# Side-chain swaps in a minibinder against an ArsR family regulator

The target, a gammaproteobacterial ArsR family transcriptional regulator: MTNRLTANNLADMKERAPEVAELLRFMATPSRLLLLCQLSQGESTVGALEEATGIRQPALSQQLAELRQRHLVTTRRESRSVFYRINDSRVEAMLVAMHRIFCVDQSDDRE

The starting 91-residue minibinder: SNQEEKDKKKLKKLMEEFSALVEALENSKDEKERKKLGIAMVFVLAAMVVLVQESGSEKLDEALENFVNDIYSKHPEAAEAVNEGMKKFFS

A model of the two together, with the target as the first chain:
Amino acid sequence: MTNRLTANNLADMKERAPEVAELLRFMATPSRLLLLCQLSQGESTVGALEEATGIRQPALSQQLAELRQRHLVTTRRESRSVFYRINDSRVEAMLVAMHRIFCVDQSDDRE
Amino acid sequence: SNQEEKDKKKLKKLMEEFSALVEALENSKDEKERKKLGIAMVFVLAAMVVLVQESGSEKLDEALENFVNDIYSKHPEAAEAVNEGMKKFFS
């Protein structure tokens, strides 16, 4: 099973790639990437996200609602504040990949 | 054509990124980091597959298959990490 699956995971990916691509396309807008990168550093209120990212209302709330609808972020309430946090291990992994791609000592990272 | 050369350059860059993730996997002993690397490898693999499919190029499709087969033969843990990451994506 494992030997055939090694050859088959590329074939499986060829069949499933549109699903992955849709998630990538959703996440790849500049404003969503900024929000997700900010949230990767910790949970934040809407006001803190607006200050950190520069994304203005109402677009900021719309972006957060779309992320929440897709279950990529979630909220908790503390008193009168709502805090957003990342709620998806795939998103965390994608941010790791992007960090490695863009944080740029590729030739020196070997050892 | 000009578009084929652009697609070839993009594929080459993604292959380099995939190889960097394989190297990071081989050097990591942290199980949580290794799981994240596997999922990241799924993303980069999917990006390569979509690029090749949209290109319509049989040459790029063959190049991708040869690259993946070569990586998996030299780094069998990479194949397992992709398998585990795909389970997470599609279950």
């Amino acid at each position: 099973m494992t030997n055939r699956l090694t050859a088959n995971n590329l074939a499986d990916m060829k069949e499933r790639a549109p699903e992955v691509a849709e998630l990538l396309r959703f996440m790849a807008t500049p404003s969503r990437l900024l929000l997700l990168c900010q949230l990767s550093q910790g949970e934040s209120t809407v006001g803190a996200l607006e200050e950190a990212t520069g994304i203005r209302q109402p677009a900021l709330s719309q972006q957060l609602a779309e992320l929440r609808q897709r279950h990529l972020v979630t909220t908790r309430r503390e008193s009168r504040s709502v805090f957003y946090r990342i709620n998806d291990s795939r998103v965390e992994a994608m941010l790791v990949a992007m960090h490695r791609i863009f944080c740029v000592d590729q030739s020196d990272d070997r050892e | 054509s000009n578009q084929e050369e652009k697609d070839k350059k993009k594929l080459k860059k993604l292959m380099e990124e995939f190889s960097a993730l394989v190297e990071a996997l081989e050097n990591s002993k942290d199980e949580k980091e290794r799981k994240k690397l596997g999922i990241a490898m799924v993303f980069v693999l999917a990006a390569m597959v979509v690029l090749v499919q949209e290109s319509g190029s049989e040459k790029l499709d063959e190049a991708l298959e040869n690259f993946v087969n070569d990586i998996y033969s030299k780094h069998p843990e990479a194949a397992e990490a992709v398998n585990e990451g795909m389970k997470k994506f599609f279950s």

The site comprised two helical stretches of the target, roughly Thr6 to Leu24 and Arg90 to Ile101, each mixing hydrophobic and charged side chains. Binder helix 2 lay against both, helices 3 and 4 mainly met the first, and helix 1 reached the second.

All structures were computed rather than measured, and every effect on binding was a judgment drawn from the modelled interface. Swaps always refer to the binder, and each candidate was compared with its parent, the best design up to that point.

## 1. Glu17Leu

Glu17Leu, in helix 1, was predicted to be helpful and was carried forward. The glutamate had rested against target Ile101, whereas leucine reached target Met98 and Phe102. In this arrangement, a nonpolar side chain probably suited that greasy patch better than a carboxylate.

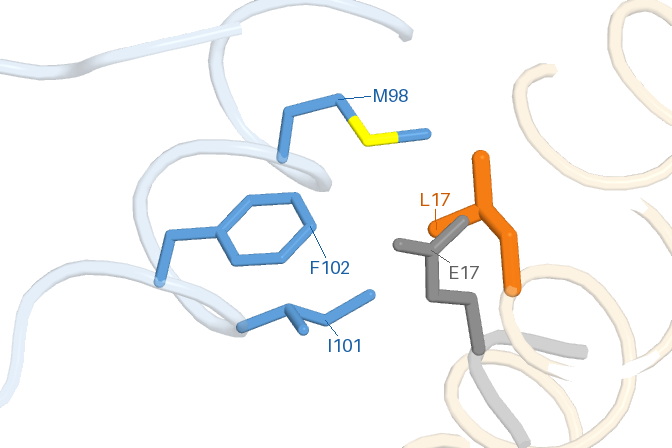
Glu17Leu beside target Met98, Ile101 and Phe102, with the old side chain gray, the new one orange and target residues blue. These views use one predicted model apiece and draw its polar contacts as dashes; some don't hold up in repeat predictions, and the text doesn't count them.

## 2. Glu54Gln + Glu65Trp + Asn83Tyr

Together, Glu54Gln + Glu65Trp + Asn83Tyr were predicted to be harmful, so the parent stayed. Binder Glu54 had formed a salt bridge with target Arg25, Glu65 had touched target Leu10, and Asn83 had hydrogen-bonded to target Asn9. The candidate could not be placed reliably, leaving lost polar pairings and added bulk as possible causes.

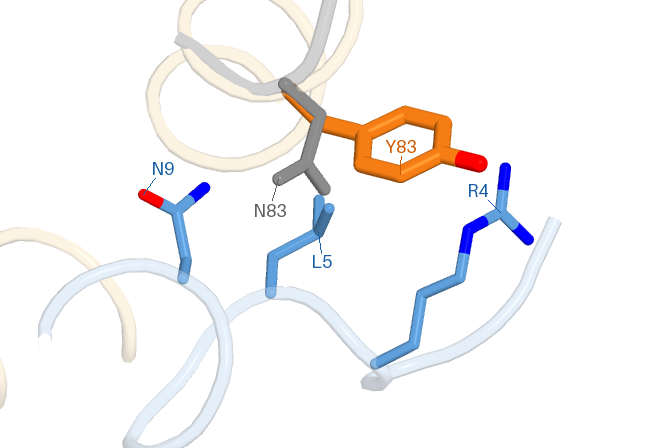
Asn83Tyr with target Arg4, Leu5 and Asn9.

## 3. Ala20Tyr + Phe89Asn

Ala20Tyr + Phe89Asn was computed to be harmful and was dropped. The tyrosine made fuller contact with target Ile101 than alanine had. In helix 4, however, Asn89 kept target Arg90 but lost the phenylalanine's contact with target Val20. Giving up that hydrophobic cover may have outweighed any gain.

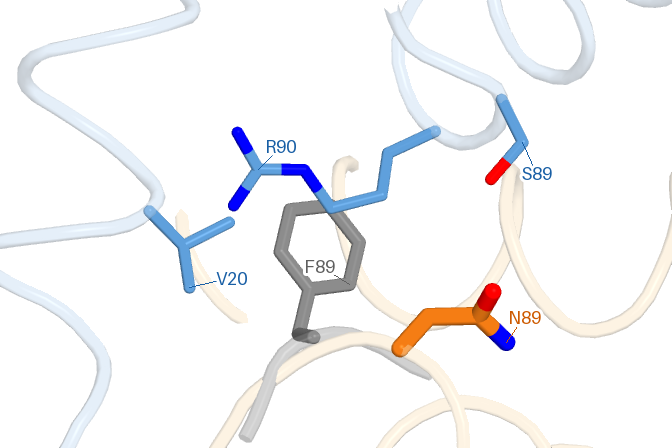
Phe89Asn with target Val20, Ser89 and Arg90.

## 4. Ile39Leu

The helix 2 swap Ile39Leu was predicted to be harmless, with no gain, and was not adopted. Both isomers lay against target Arg90 and Ala93, suggesting that the exact branching mattered little here.

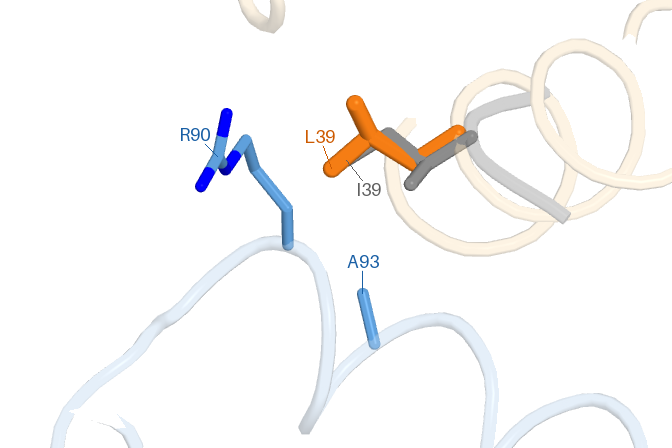
Ile39Leu beside target Arg90 and Ala93.

## 5. Lys36Phe + Lys88Glu

Lys36Phe + Lys88Glu came out as helpful in the prediction and became the parent. In helix 2, phenylalanine covered target Ala93 and Val96 as lysine had, but with an uncharged ring. In helix 4, Glu88 settled against target Arg90, which lysine had only grazed. Better hydrophobic matching or relief of like-charge repulsion could each explain the gain.

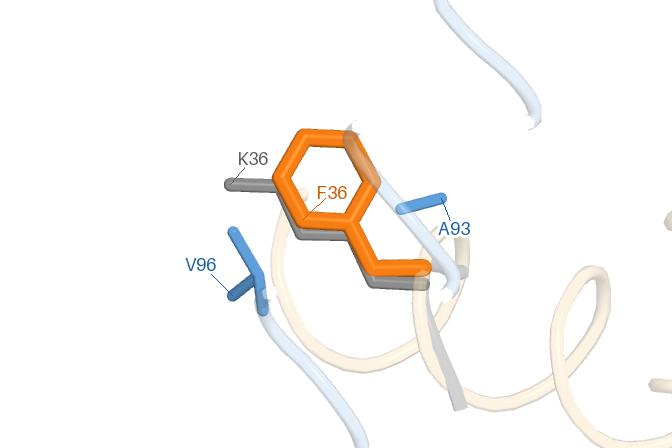
Lys36Phe beside target Ala93 and Val96.

## 6. Val44Ile + Ala46Thr + Asp61Arg + Tyr72Phe

The candidate carrying Val44Ile + Ala46Thr + Asp61Arg + Tyr72Phe was predicted to be very harmful and was discarded. Its position on the target was uncertain. In the parent, Val44 had brushed target Met94 and Ala46 had fitted against target Ala17 and Val20, so larger residues might have crowded them. Arginine could not preserve Asp61's salt bridge to target Lys14, nor phenylalanine Tyr72's hydrogen bond to target Asn9.

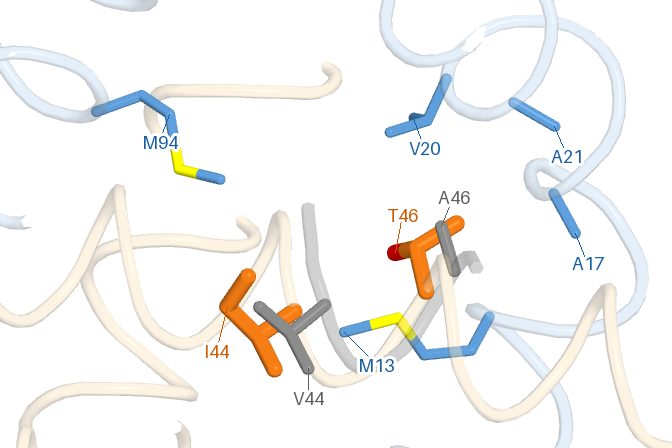
Ala46Thr + Val44Ile with target Met13, Ala17, Val20, Ala21 and Met94.

## 7. Leu17Glu + Ile39Leu + Ala79Asn

For Leu17Glu + Ile39Leu + Ala79Asn, the predicted effect was harmful, and the parent stood. Binder Asn79 added a hydrogen bond to target Asn9 alongside the existing backbone one. But Glu17 left target Met98 and Phe102 without finding a stable partner, and Leu39 kept only target Ala93, losing target Arg90. The lost packing plausibly cost more than the bond returned.

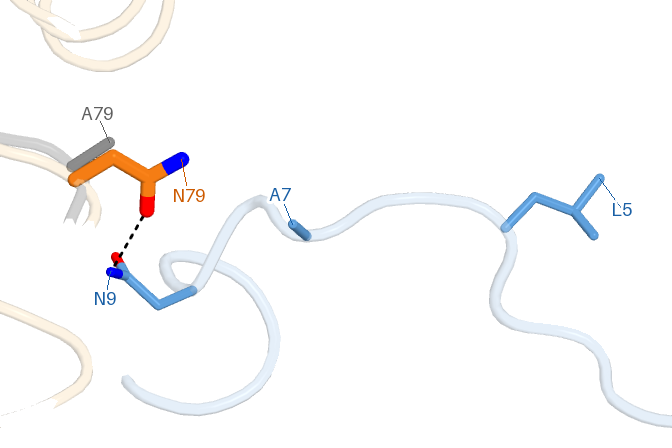
Ala79Asn with target Leu5, Ala7 and Asn9.

## 8. Leu17Glu + Phe36Leu + Ala40Gln

Leu17Glu + Phe36Leu + Ala40Gln was predicted to be strongly harmful and was set aside. Binder Glu17 again lost target Met98 and Phe102, while Leu36 merely skimmed the surface around target Ala93 and Val96. Position 40 traded target Met94 for target Ile101. Overall, packing along this target helix appeared to loosen.

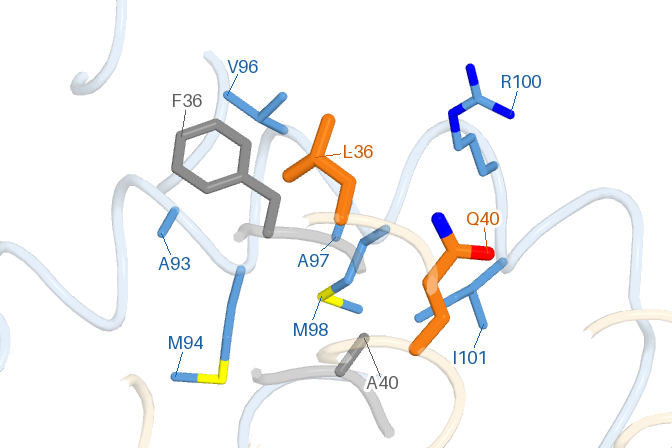
Phe36Leu + Ala40Gln with target Ala93, Met94, Val96 and Ile101.

## 9. Leu17Glu + Ala40Gln + Ala47Leu

Leu17Glu + Ala40Gln + Ala47Leu was predicted to be strongly helpful, and all three were kept. This time Glu17, leaving target Met98 and Phe102, formed a salt bridge with target Arg100 and touched target Ile101. Position 40 moved from target Met94 to target Ala93. Binder Leu47 only grazed target Leu24 and Ile101, but binder Lys13 and Leu14 also reached that isoleucine.

Helix 1 seemed to have settled differently. The contrast with candidate 8 lay in keeping Phe36 and adding Leu47, and either or both could have mattered.

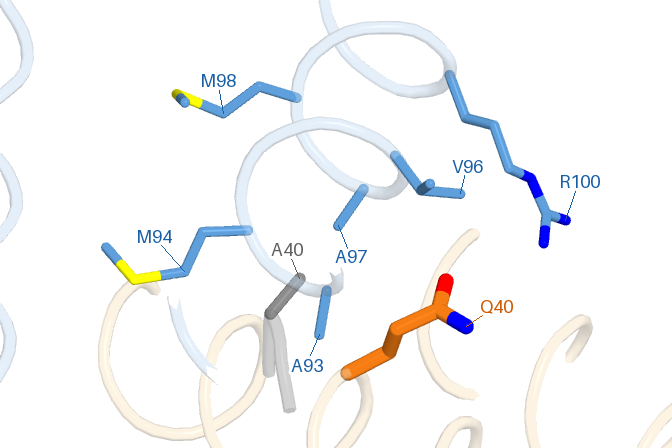
Ala40Gln with target Ala93, Met94, Val96 and Ala97.

## 10. Gln40Tyr

On its own, Gln40Tyr was computed to be very harmful, so glutamine remained. The ring met target Val96 and Ala97 instead of target Ala93. Meanwhile binder Glu17, Ile39 and Phe43 lost target Ile101, Ala93 and Met98, respectively. Despite new contacts at target Met13, the rigid ring probably disturbed its neighbours' fit.

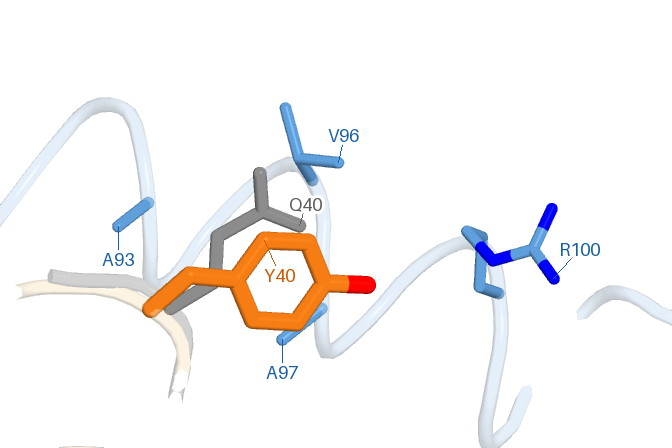
Gln40Tyr beside target Ala93, Val96, Ala97 and Arg100.

## 11. Phe43Ile + Leu45Val

Phe43Ile + Leu45Val, both in helix 2, were predicted to be severely harmful and went no further. Binder Phe43 had bridged both target helices, touching Val20 and Leu24 on one and Met94, Ala97 and Met98 on the other. Isoleucine reached only target Ala93 and Met94. Since Val45 retained target Met13, losing the ring was the likelier cause, though it was not isolated.

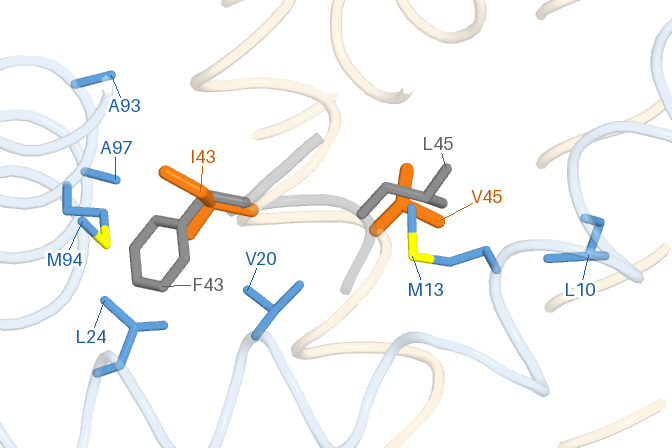
Phe43Ile + Leu45Val with target Met13, Val20, Leu24, Ala93 and Met94.

## 12. Glu17Tyr + Val50Ile + Ser73Glu + Ala79Asn

The combination Glu17Tyr + Val50Ile + Ser73Glu + Ala79Asn was predicted to be helpful and replaced the parent. Binder Tyr17 gave up the salt bridge and lay across target Ala97, Arg100 and Ile101. The longer Ile50 kept target Ala17 and added target Ala21, while Asn79 turned a glancing contact with target Asn9 into a hydrogen bond. Position 73 had no lasting target contact either way. Broader packing may have helped, but no single swap could be credited.

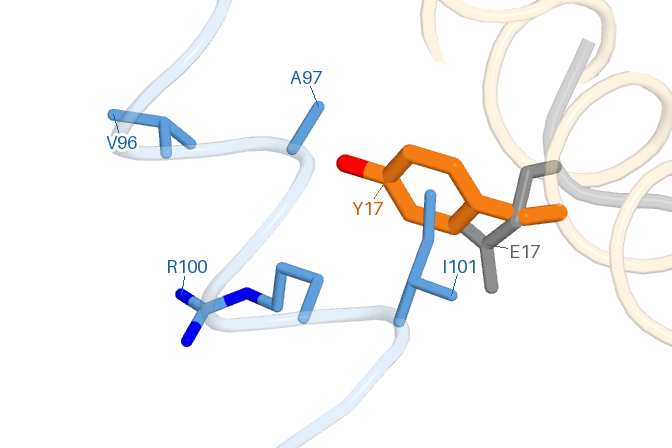
Glu17Tyr beside target Val96, Ala97, Arg100 and Ile101.

## 13. Asn79Thr

Asn79Thr was modelled as harmless but no better, so asparagine stayed. Threonine lost the hydrogen bond and scarcely reached target Asn9, suggesting that this bond had contributed little to the preceding gain.

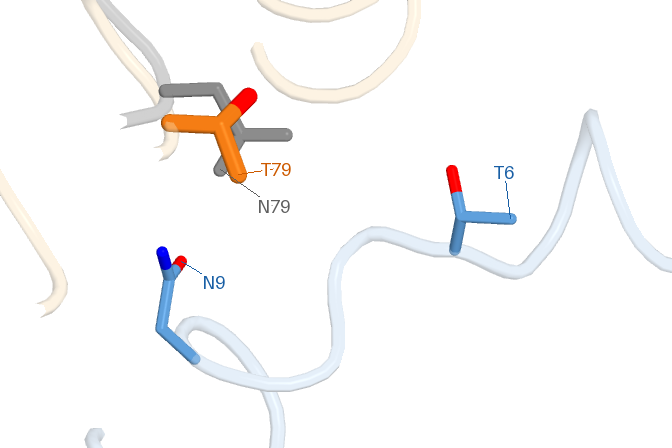
Asn79Thr with target Thr6 and Asn9.

## 14. Leu45Tyr

With Leu45Tyr, the predicted effect was neutral, and leucine was retained. Tyrosine kept target Met13, touched target Leu10, and hydrogen-bonded to that residue's backbone and to target Asn9. In exchange, binder Ala46 lost target Met13, binder Val68 lost target Leu10, and binder Gln53 lost its bond to the target Lys14 backbone. Gains and losses apparently cancelled.

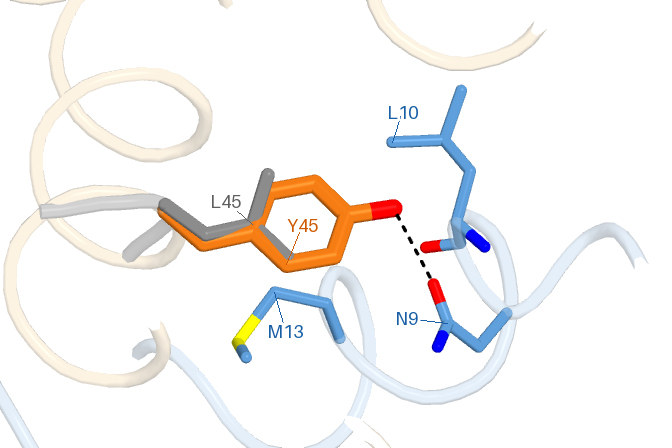
Leu45Tyr beside target Asn9, Leu10 and Met13.

## 15. Phe43Pro + Asn83Ile + Phe89Asp

Phe43Pro + Asn83Ile + Phe89Asp was predicted to be highly harmful and was rejected. No trustworthy arrangement emerged to show why. The swaps removed the rings that had contacted target Val20 and Met94, along with the amide bonded to target Asn9. Proline may also have distorted binder helix 2.

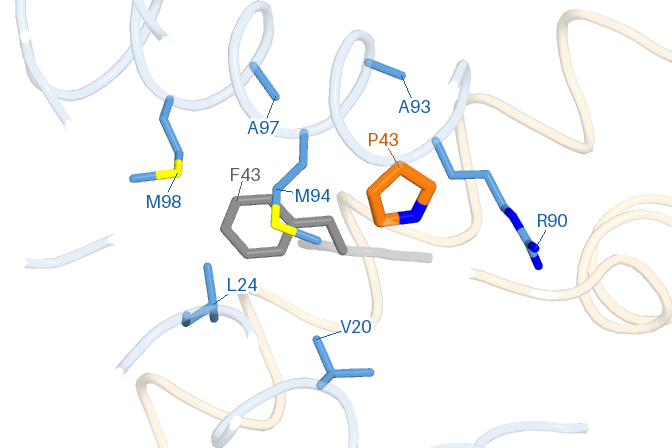
Phe43Pro with target Val20, Leu24, Met94, Ala97 and Met98.

## 16. Phe36Tyr + Leu45Pro + Asp61Tyr

Combining Phe36Tyr + Leu45Pro + Asp61Tyr was computed to be very harmful, leaving the parent unchanged. The complex was too uncertain to read contacts from. Previously, Phe36 had covered target Glu92, Ala93 and Val96, Leu45 had met target Met13, and Asp61 had paired with target Lys14. A mid-helix proline and a lost salt bridge seemed likelier culprits than the added hydroxyl at position 36.

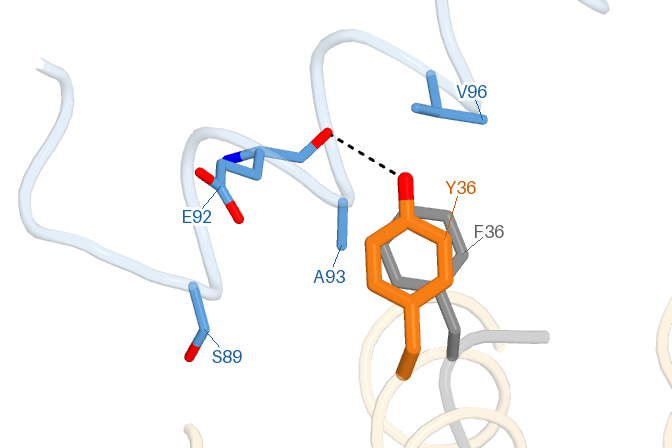
Phe36Tyr with target Ser89, Glu92, Ala93 and Val96.

## 17. Phe36Arg + Val44Ile + Phe89Tyr

Phe36Arg + Val44Ile + Phe89Tyr was predicted to be strongly harmful and was not kept. Arginine held none of the ring's contacts with target Glu92, Ala93 and Val96, and Ile44 remained marginal near target Ala97. Binder Tyr89 still met target Val20 and Arg90, but lost its backbone hydrogen bond to the latter and its contacts with target Leu23 and Met94. Added polarity at both phenylalanine sites was a plausible cause.

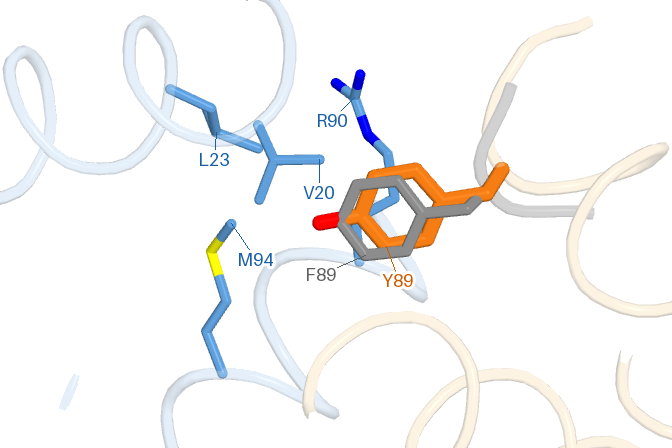
Phe89Tyr beside target Val20, Leu23, Arg90 and Met94.

## The final design and what the target wants

Candidate 12 was the best overall, with a predicted interface that was confident and far better than the start's. Its net changes were Glu17Tyr + Lys36Phe + Ala40Gln + Ala47Leu + Val50Ile + Ser73Glu + Ala79Asn + Lys88Glu.

Its sequence: SNQEEKDKKKLKKLMEYFSALVEALENSKDEKERKFLGIQMVFVLALMVILVQESGSEKLDEALENFVNDIYEKHPEANEAVNEGMKEFFS

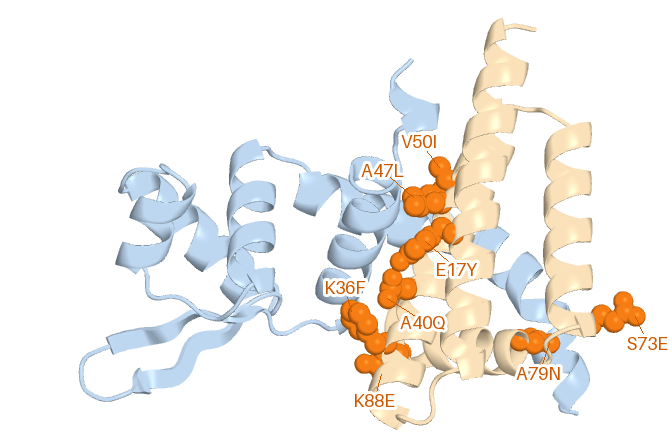
The whole final complex, with the target pale blue, the binder pale orange and side chains that differ from the start as orange spheres.

The predictions favored a hydrophobic face spanning both target helices. Binder Phe43 and Phe89 bridged target Val20 and Met94, while binder Phe36 covered target Ala93 and Val96. Every candidate replacing one of these rings fared worse, although always alongside other swaps. Binder Leu45, Ala46, Val49 and Ile50 supplied aliphatic packing from target Met13 to Ala21. Position 17 did well with leucine or tyrosine near the end of the second target helix, and glutamate featured in a gain only when it paired with target Arg100. Position 40 accommodated alanine or glutamine.

Around that face, the favored design kept polar partners: binder Asp61 and Glu65 for target Lys14, binder Tyr72 and Asn83 for target Asn9, and binder Glu88 for target Ser89. Positions 39, 45 and 79 tolerated some variation, and extra hydrogen bonds did not guarantee improvement. The predictions argued directly against tyrosine at position 40 and, through combined swaps, against proline in helix 2, removing the partners of target Asn9 and Lys14, and making the three phenylalanines smaller or more polar.